# Fitting a minibinder to the Piscirickettsia arginine repressor

A protein surface that mixes greasy side chains, charges and backbone polar groups poses a difficult chemical problem: a partner must displace water from it without leaving a buried polar group unpaired. Here that surface belongs to the arginine repressor of Piscirickettsia, and the partner is a 71-residue minibinder.

Target sequence: MKNRNKILEAVQQLLSDESMSSQEDICRSLAAQNFTVSQSKISRLLRQCGAVKVQKDGRLVYGLSKELSPPASDSALAHLVLSIEHNEVMVVLHTSPGAAQLVARLLDFHPKHSDILGTLAGDDAIFVSPRSIKNIEKLYLEIRQLLGFTD

Starting binder: MSAREIRRRFREIMRLMEEPLAAGLQQRAFRRFTRGMKRILRLFFPGTVEARLYDREGRLAFVAPLNLNEN

Predicted starting complex, target first:
Amino acid sequence: MKNRNKILEAVQQLLSDESMSSQEDICRSLAAQNFTVSQSKISRLLRQCGAVKVQKDGRLVYGLSKELSPPASDSALAHLVLSIEHNEVMVVLHTSPGAAQLVARLLDFHPKHSDILGTLAGDDAIFVSPRSIKNIEKLYLEIRQLLGFTD
Amino acid sequence: MSAREIRRRFREIMRLMEEPLAAGLQQRAFRRFTRGMKRILRLFFPGTVEARLYDREGRLAFVAPLNLNEN
Repeated sequence: MKNRNKILEAVQQLLSDESMSSQEDICRSLAAQNFTVSQSKISRLLRQCGAVKVQKDGRLVYGLSKELSPPASDSALAHLVLSIEHNEVMVVLHTSPGAAQLVARLLDFHPKHSDILGTLAGDDAIFVSPRSIKNIEKLYLEIRQLLGFTD
Repeated sequence: MSAREIRRRFREIMRLMEEPLAAGLQQRAFRRFTRGMKRILRLFFPGTVEARLYDREGRLAFVAPLNLNEN
């Protein structure tokens, strides 16, 4: 039986609609389509789809990140990074104007950067908040290596 | 922004987030993370920023724009 493929497709459509605020909402919508799926299964399906919470119309809903694909060229992005520095608590990247959000997407695809709590990316700067400041220098070096940055 | 100021603000943000991280409330952690940093970022990086929060497995969990020039 191919119900799992149909369930995955239904979840992907719900994510594309950007209308679900909770996993319970997703569960109810799937039940209305005659799919009986536990919340633990929904959690796994959401991870499989790469679902994220996005802000839409002033509320957070489940959606798909448009930025799941890597940028087209790593060497072009290395030239956009002007400096990478850190203190005891944050890593700060400075980029060419307009490039910060593109450069920040490379951090999204680093497969082993569980040390990042979050980032703020503006027009020409990225602040990287570590999950633990104990590892700030290690995180700094990993970011440099990911971006191919040399002074 | 000086290293002393960054340390002070970061400690404040981490203190505000410790209880929500224990409770697993990512929306509240996101709001506290962005609220604490907004004043600092307005001084040094005016304009709209994109905030990203990652879960404990390192996956992107939240993406939201913040307009730092709005009150």

All structures and binding effects here come from computation, not experiment. Each mutant carries two edits to the binder and is compared with the working design, the best so far. Initially that is the starting binder, which the prediction cannot place reliably on the target.

## The binder's helices and first strand

We begin with phenylalanine 33 to isoleucine in the second helix and leucine 53 to isoleucine in the first strand. Neither original residue has a dependable contact. The mutant is predicted to bind more weakly. Both sites stay hydrophobic but gain branching near the backbone, and with no settled pose the contacts offer no explanation.

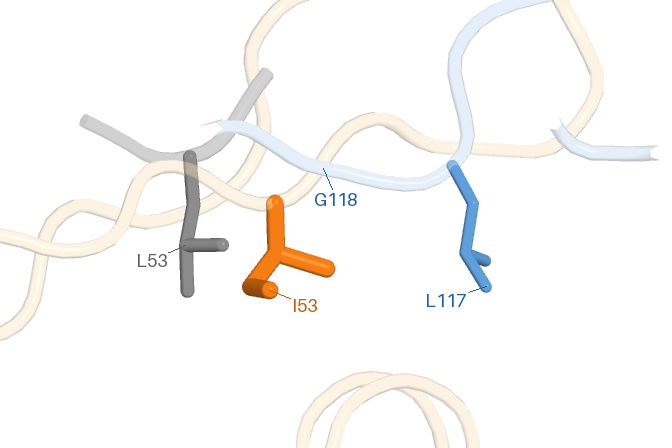
Leucine 53 to isoleucine near target Leu117 and Gly118, with the old side chain gray, the new one orange and target residues blue. In every panel, a dashed line is a polar contact in that particular model; the text goes by what most predictions agree on, which may be fewer bonds.

Arginine 7 to alanine, in the first helix, comes with leucine 53 to phenylalanine. The pair comes out behind in the prediction. It removes a charge and enlarges a strand residue, but its placement remains uncertain.

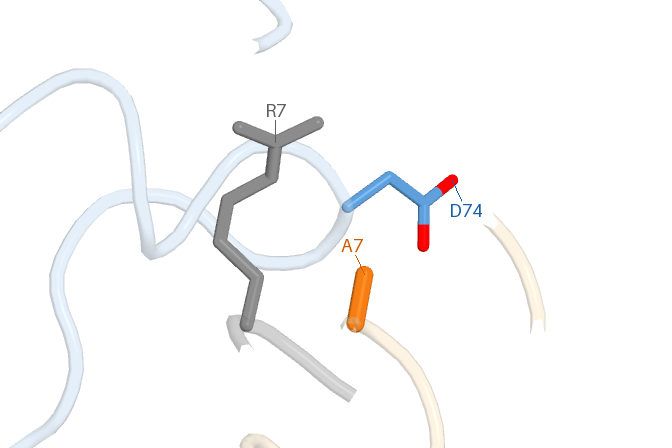
Arginine 7 to alanine near target Asp74, with the old binder laid onto the new pose.

Next are phenylalanine 33 to methionine and, in the first strand, arginine 52 to leucine. Predicted binding weakens. Exchanging a charge for a greasy side chain, alongside a more flexible residue in the helix, yields no defined interface.

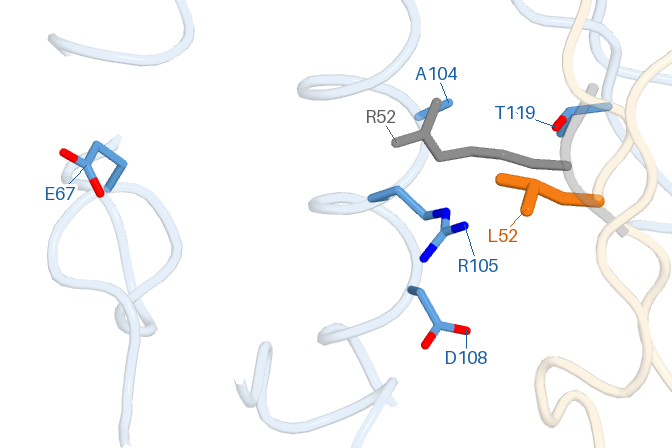
Arginine 52 to leucine, with target Glu67, Arg105 and Asp108.

## The binder's strands and neighboring segments

Glutamate 50 to glutamine neutralizes an acid in the first strand, while alanine 61 to glycine removes a methyl group from the second. The prediction is essentially unchanged, and the starting binder remains the working design.

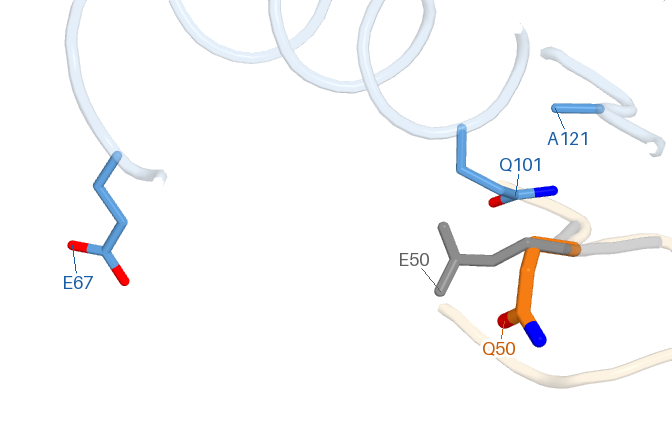
Glutamate 50 to glutamine, with target Glu67, Gln101 and Ala121.

Valine 49 to alanine shortens a first-strand residue, and glutamate 57 to glutamine neutralizes the loop between the strands. This mutant comes out behind in the prediction. Alanine favors strands less than valine does, which might matter, though there is no trustworthy complex in which to check.

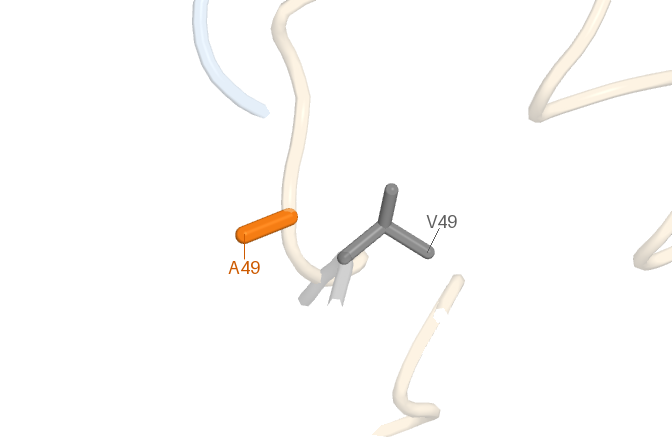
Valine 49 to alanine, with the old binder laid onto the new pose and no target residue close enough to draw.

Arginine 52 to phenylalanine and aspartate 55 to tryptophan replace two charges in the first strand with aromatic rings. Weaker binding is predicted. The added hydrophobic surface finds no reliable partner.

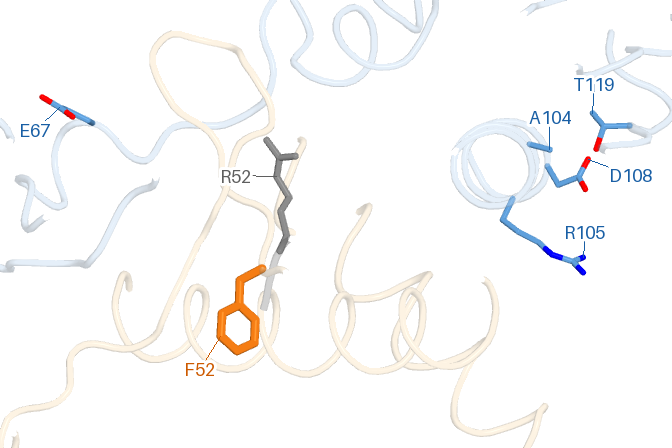
Arginine 52 to phenylalanine, with target Glu67, Arg105 and Asp108.

Phenylalanine 10 to histidine, in the first helix, is paired with phenylalanine 62 to methionine, in the second strand. The mutant comes out about level in the prediction and is not kept. Since neither design docks convincingly, this says little about whether the rings are dispensable.

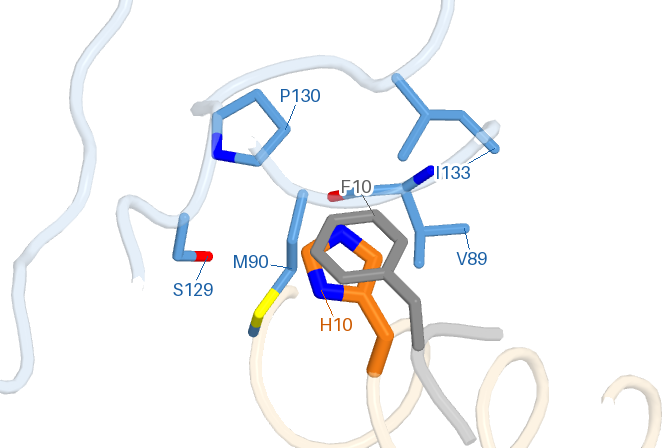
Phenylalanine 10 to histidine, with target Val89, Met90 and Pro130.

Glutamate 50 to lysine reverses a charge, and tyrosine 54 to valine removes a ring and its hydroxyl from the same strand. The result is predicted to bind more weakly, and either edit could be responsible.

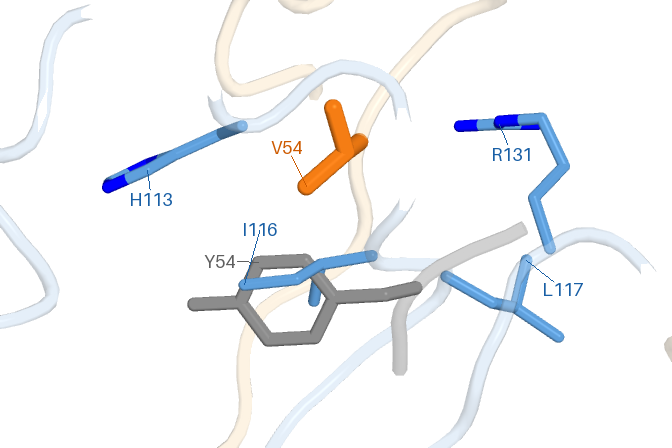
Tyrosine 54 to valine near target Ile116, Leu117 and Arg131, with the old binder laid onto the new pose.

Phenylalanine 10 to methionine is combined with arginine 52 to asparagine. Together they fall behind in the prediction. Asparagine is short and a poor strand former, but its effect cannot be separated from the methionine's.

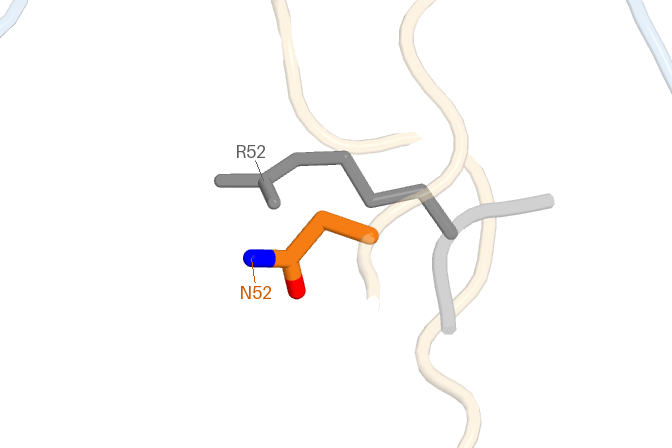
Arginine 52 to asparagine, with the old binder laid onto the new pose and no target residue within drawing range.

Arginine 7 to lysine keeps a positive charge, while aspartate 55 to arginine reverses a negative one. Binding is expected to be weaker, with no reliable contacts to say why.

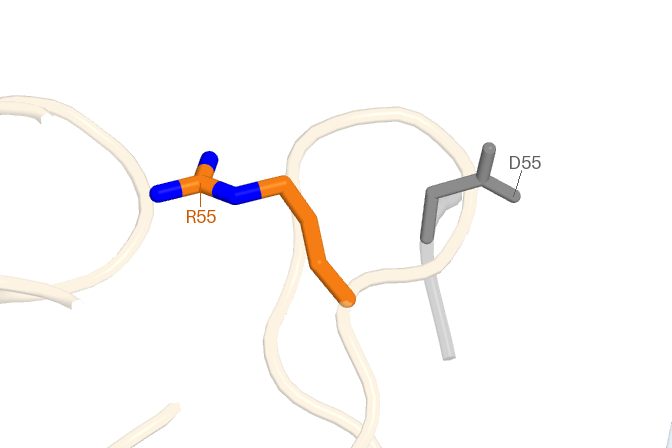
Aspartate 55 to arginine, with the old binder laid onto the new pose and no target residue near enough to show.

Phenylalanine 33 to leucine accompanies arginine 56 to aspartate, a charge reversal in the loop between the strands. Predicted binding stays about where it was. The pose is still unresolved, and neither edit is carried forward.

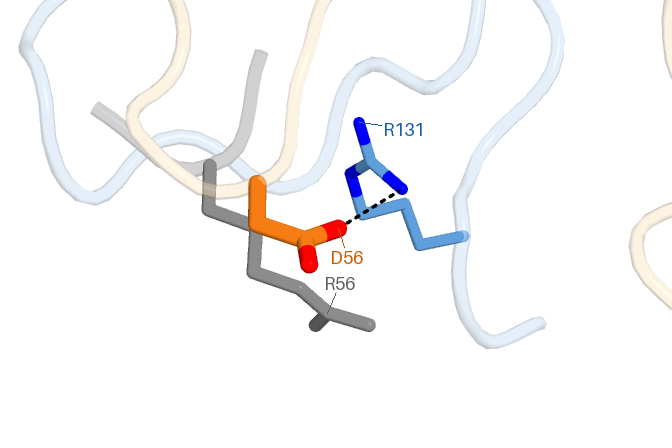
Arginine 56 to aspartate, with target Arg131.

Arginine 7 to asparagine removes the helix charge, and aspartate 55 to glutamate lengthens the strand acid by one carbon. This pair comes out behind in the prediction. Every replacement so far at either position belongs to a poorer mutant, though none is tested alone.

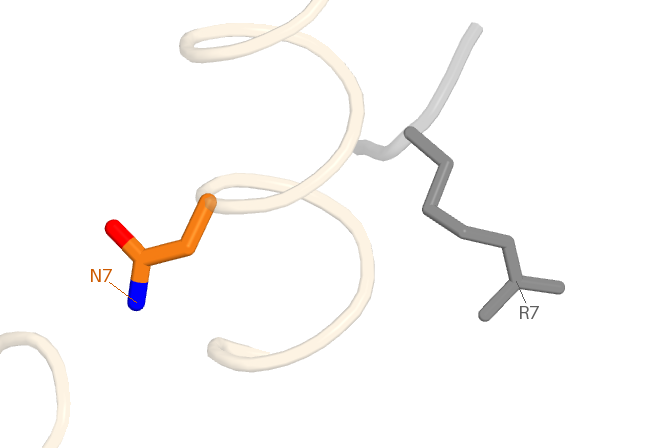
Arginine 7 to asparagine, with the old binder laid onto the new pose and no target residue close enough to draw.

Tyrosine 54 to asparagine and valine 63 to asparagine put a small amide in each strand. The mutant is predicted to bind more weakly. Losing two good strand formers may unsettle the binder's own fold.

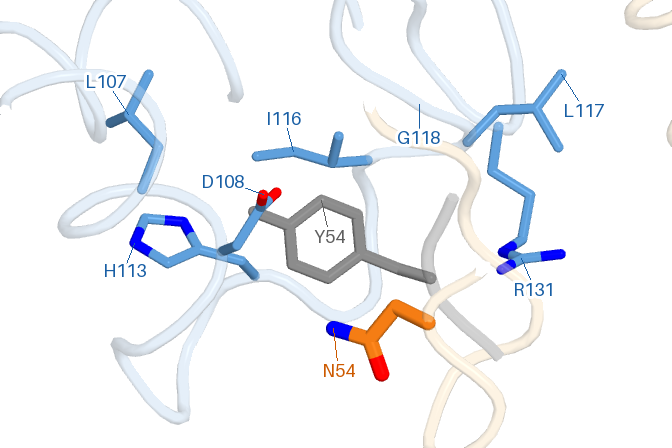
Tyrosine 54 to asparagine, with target Asp108, Ile116 and Leu117.

## The binder's second helix, loops and first strand

Leucine 41 to tyrosine, in the second helix, goes with arginine 52 to histidine. The prediction puts this mutant behind. Histidine, like leucine, phenylalanine and asparagine, lacks arginine's reach and dependable charge, but the accompanying edits leave that explanation tentative.

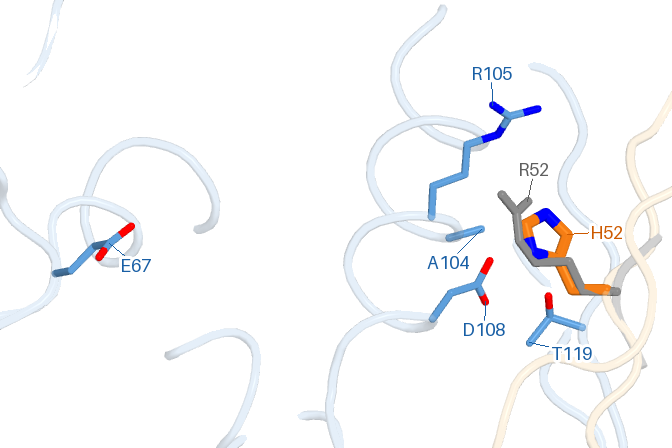
Arginine 52 to histidine, with target Glu67, Arg105 and Asp108.

Glutamine 26 to aspartate alters the loop before the second helix, and alanine 51 to valine enlarges a first-strand residue. Neither old side chain has an established partner. The mutant is predicted to bind far more tightly and becomes the working design.

There is now a credible pose. The binder's Val51 rests against target Leu120, while its Asp26 only grazes target Leu60. Valine suits a strand and adds hydrophobic surface opposite the leucine, so it is the likelier contributor. Still, aspartate could help by stabilizing the start of the helix, and neither edit is isolated.

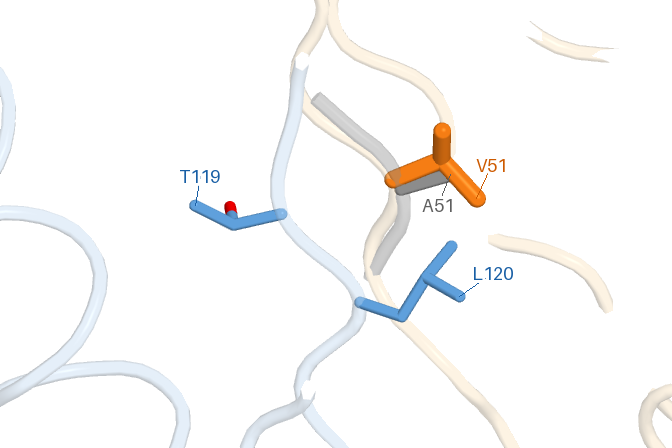
Alanine 51 to valine, with target Thr119 and Leu120.

The next edits are leucine 41 to lysine and, in the loop after the second helix, phenylalanine 45 to threonine. The binder's Leu41 lies against target Leu120, and its Phe45 covers target Leu120, Gly122, Ala125 and Phe127. This mutant comes out far behind in the prediction and is dropped.

Lys41 holds no lasting contact, and Thr45 instead touches target Asp123 and hydrogen-bonds to target Asp124. The binder's Phe44 picks up contact with target Leu120, and its Thr48 and Tyr54 also gain contacts. These apparently cannot make up for stripping two hydrophobic side chains from a greasy patch.

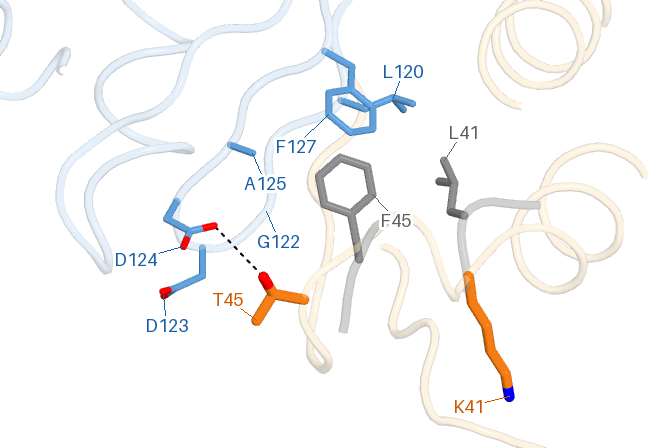
Phenylalanine 45 to threonine and leucine 41 to lysine, with target Leu120, Asp123, Asp124 and Phe127.

## The binder's first helix and both strands

Phenylalanine 10 to methionine returns, now with proline 65 to leucine in the second strand. The binder's Phe10 sits against target Asn87, Val89, Met90 and Phe127, while its Pro65 just brushes target Gln55. The mutant is predicted to bind more tightly, and both edits enter the working design.

Met10 keeps the hydrophobic partners and lets go of Asn87. Leu65 makes a backbone hydrogen bond to target Gln55, plausibly because replacing proline frees an amide NH. Elsewhere, the binder's Leu25 and Phe30 settle against target Leu60 and Arg59, respectively, and a close approach between binder Arg59 and target Arg47 disappears, though binder Ile13 loses target Leu120. Methionine 10 earlier belonged to a poorer mutant in a different background, so it cannot be credited alone.

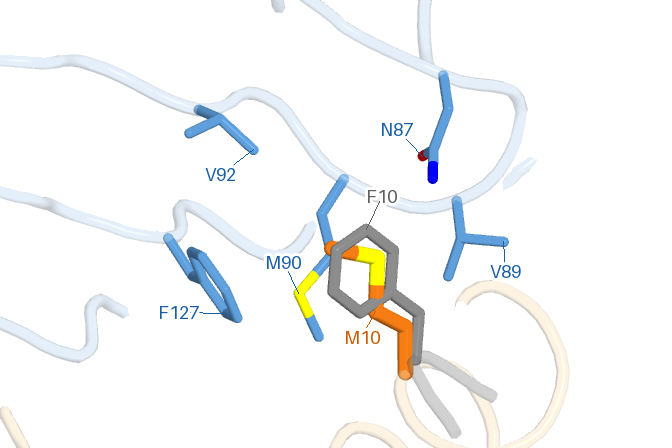
Phenylalanine 10 to methionine, with target Asn87, Val89, Met90 and Phe127.

Tyrosine 54 to arginine is paired with alanine 64 to glycine. The binder's Tyr54 hydrogen-bonds to both the side chain and backbone of target Asp108, and nestles against that residue, His110, Ile116 and Gly118. Its Ala64 merely skims target Gln55. The mutant comes out behind in the prediction, so the working design stands.

Arg54 forms a salt bridge with target Asp108 and keeps the Ile116 contact and the backbone bonds to Leu117 and Arg131, but the rest of the ring's packing is gone. Gly64 still skims target Gln55. The salt bridge probably does not replace a fitted aromatic ring, consistent with the valine and asparagine mutants at 54, although glycine may also loosen the second strand.

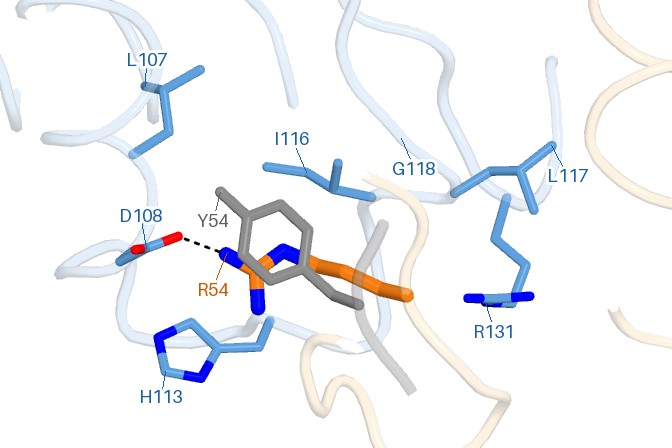
Tyrosine 54 to arginine, with target Asp108, Ile116, Leu117 and Arg131.

## What this target asks of a binder

The best design carries phenylalanine 10 to methionine, glutamine 26 to aspartate, alanine 51 to valine and proline 65 to leucine. It has a confidently modelled interface and is predicted to bind far more tightly than the start.

Final binder: MSAREIRRRMREIMRLMEEPLAAGLDQRAFRRFTRGMKRILRLFFPGTVEVRLYDREGRLAFVALLNLNEN

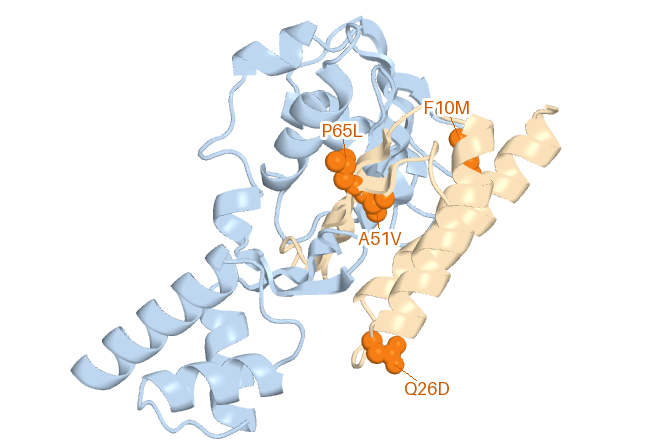
The final complex, with the target pale blue, the binder pale orange and side chains that differ from the start as orange spheres.

The predictions favor a binder that pairs its strands with the target's backbone. Binder Glu50, Arg52 and Tyr54 bond main chain to main chain with target Ala121, Thr119 and Leu117, while binder Ala61 and Val63 pair with the target strand carrying Lys53 and Gln55. Binder position 65 appears to suit a residue with a free backbone NH.

They also favor hydrophobic cover: binder Met17, Phe45, Val49 and Val51 around target Leu120, and binder Met10 and Met14 against target Val89. The polar side is met by binder Glu50, salt-bridged to target Arg105, and by a long cation at binder 52 and a tyrosine at 54, both engaging target Asp108.

What the predictions discourage, always on the evidence of paired edits, is making binder positions 41 and 45 polar, replacing its Arg7, Arg52 or Asp55, and giving up the ring of its Tyr54, even for a salt bridge.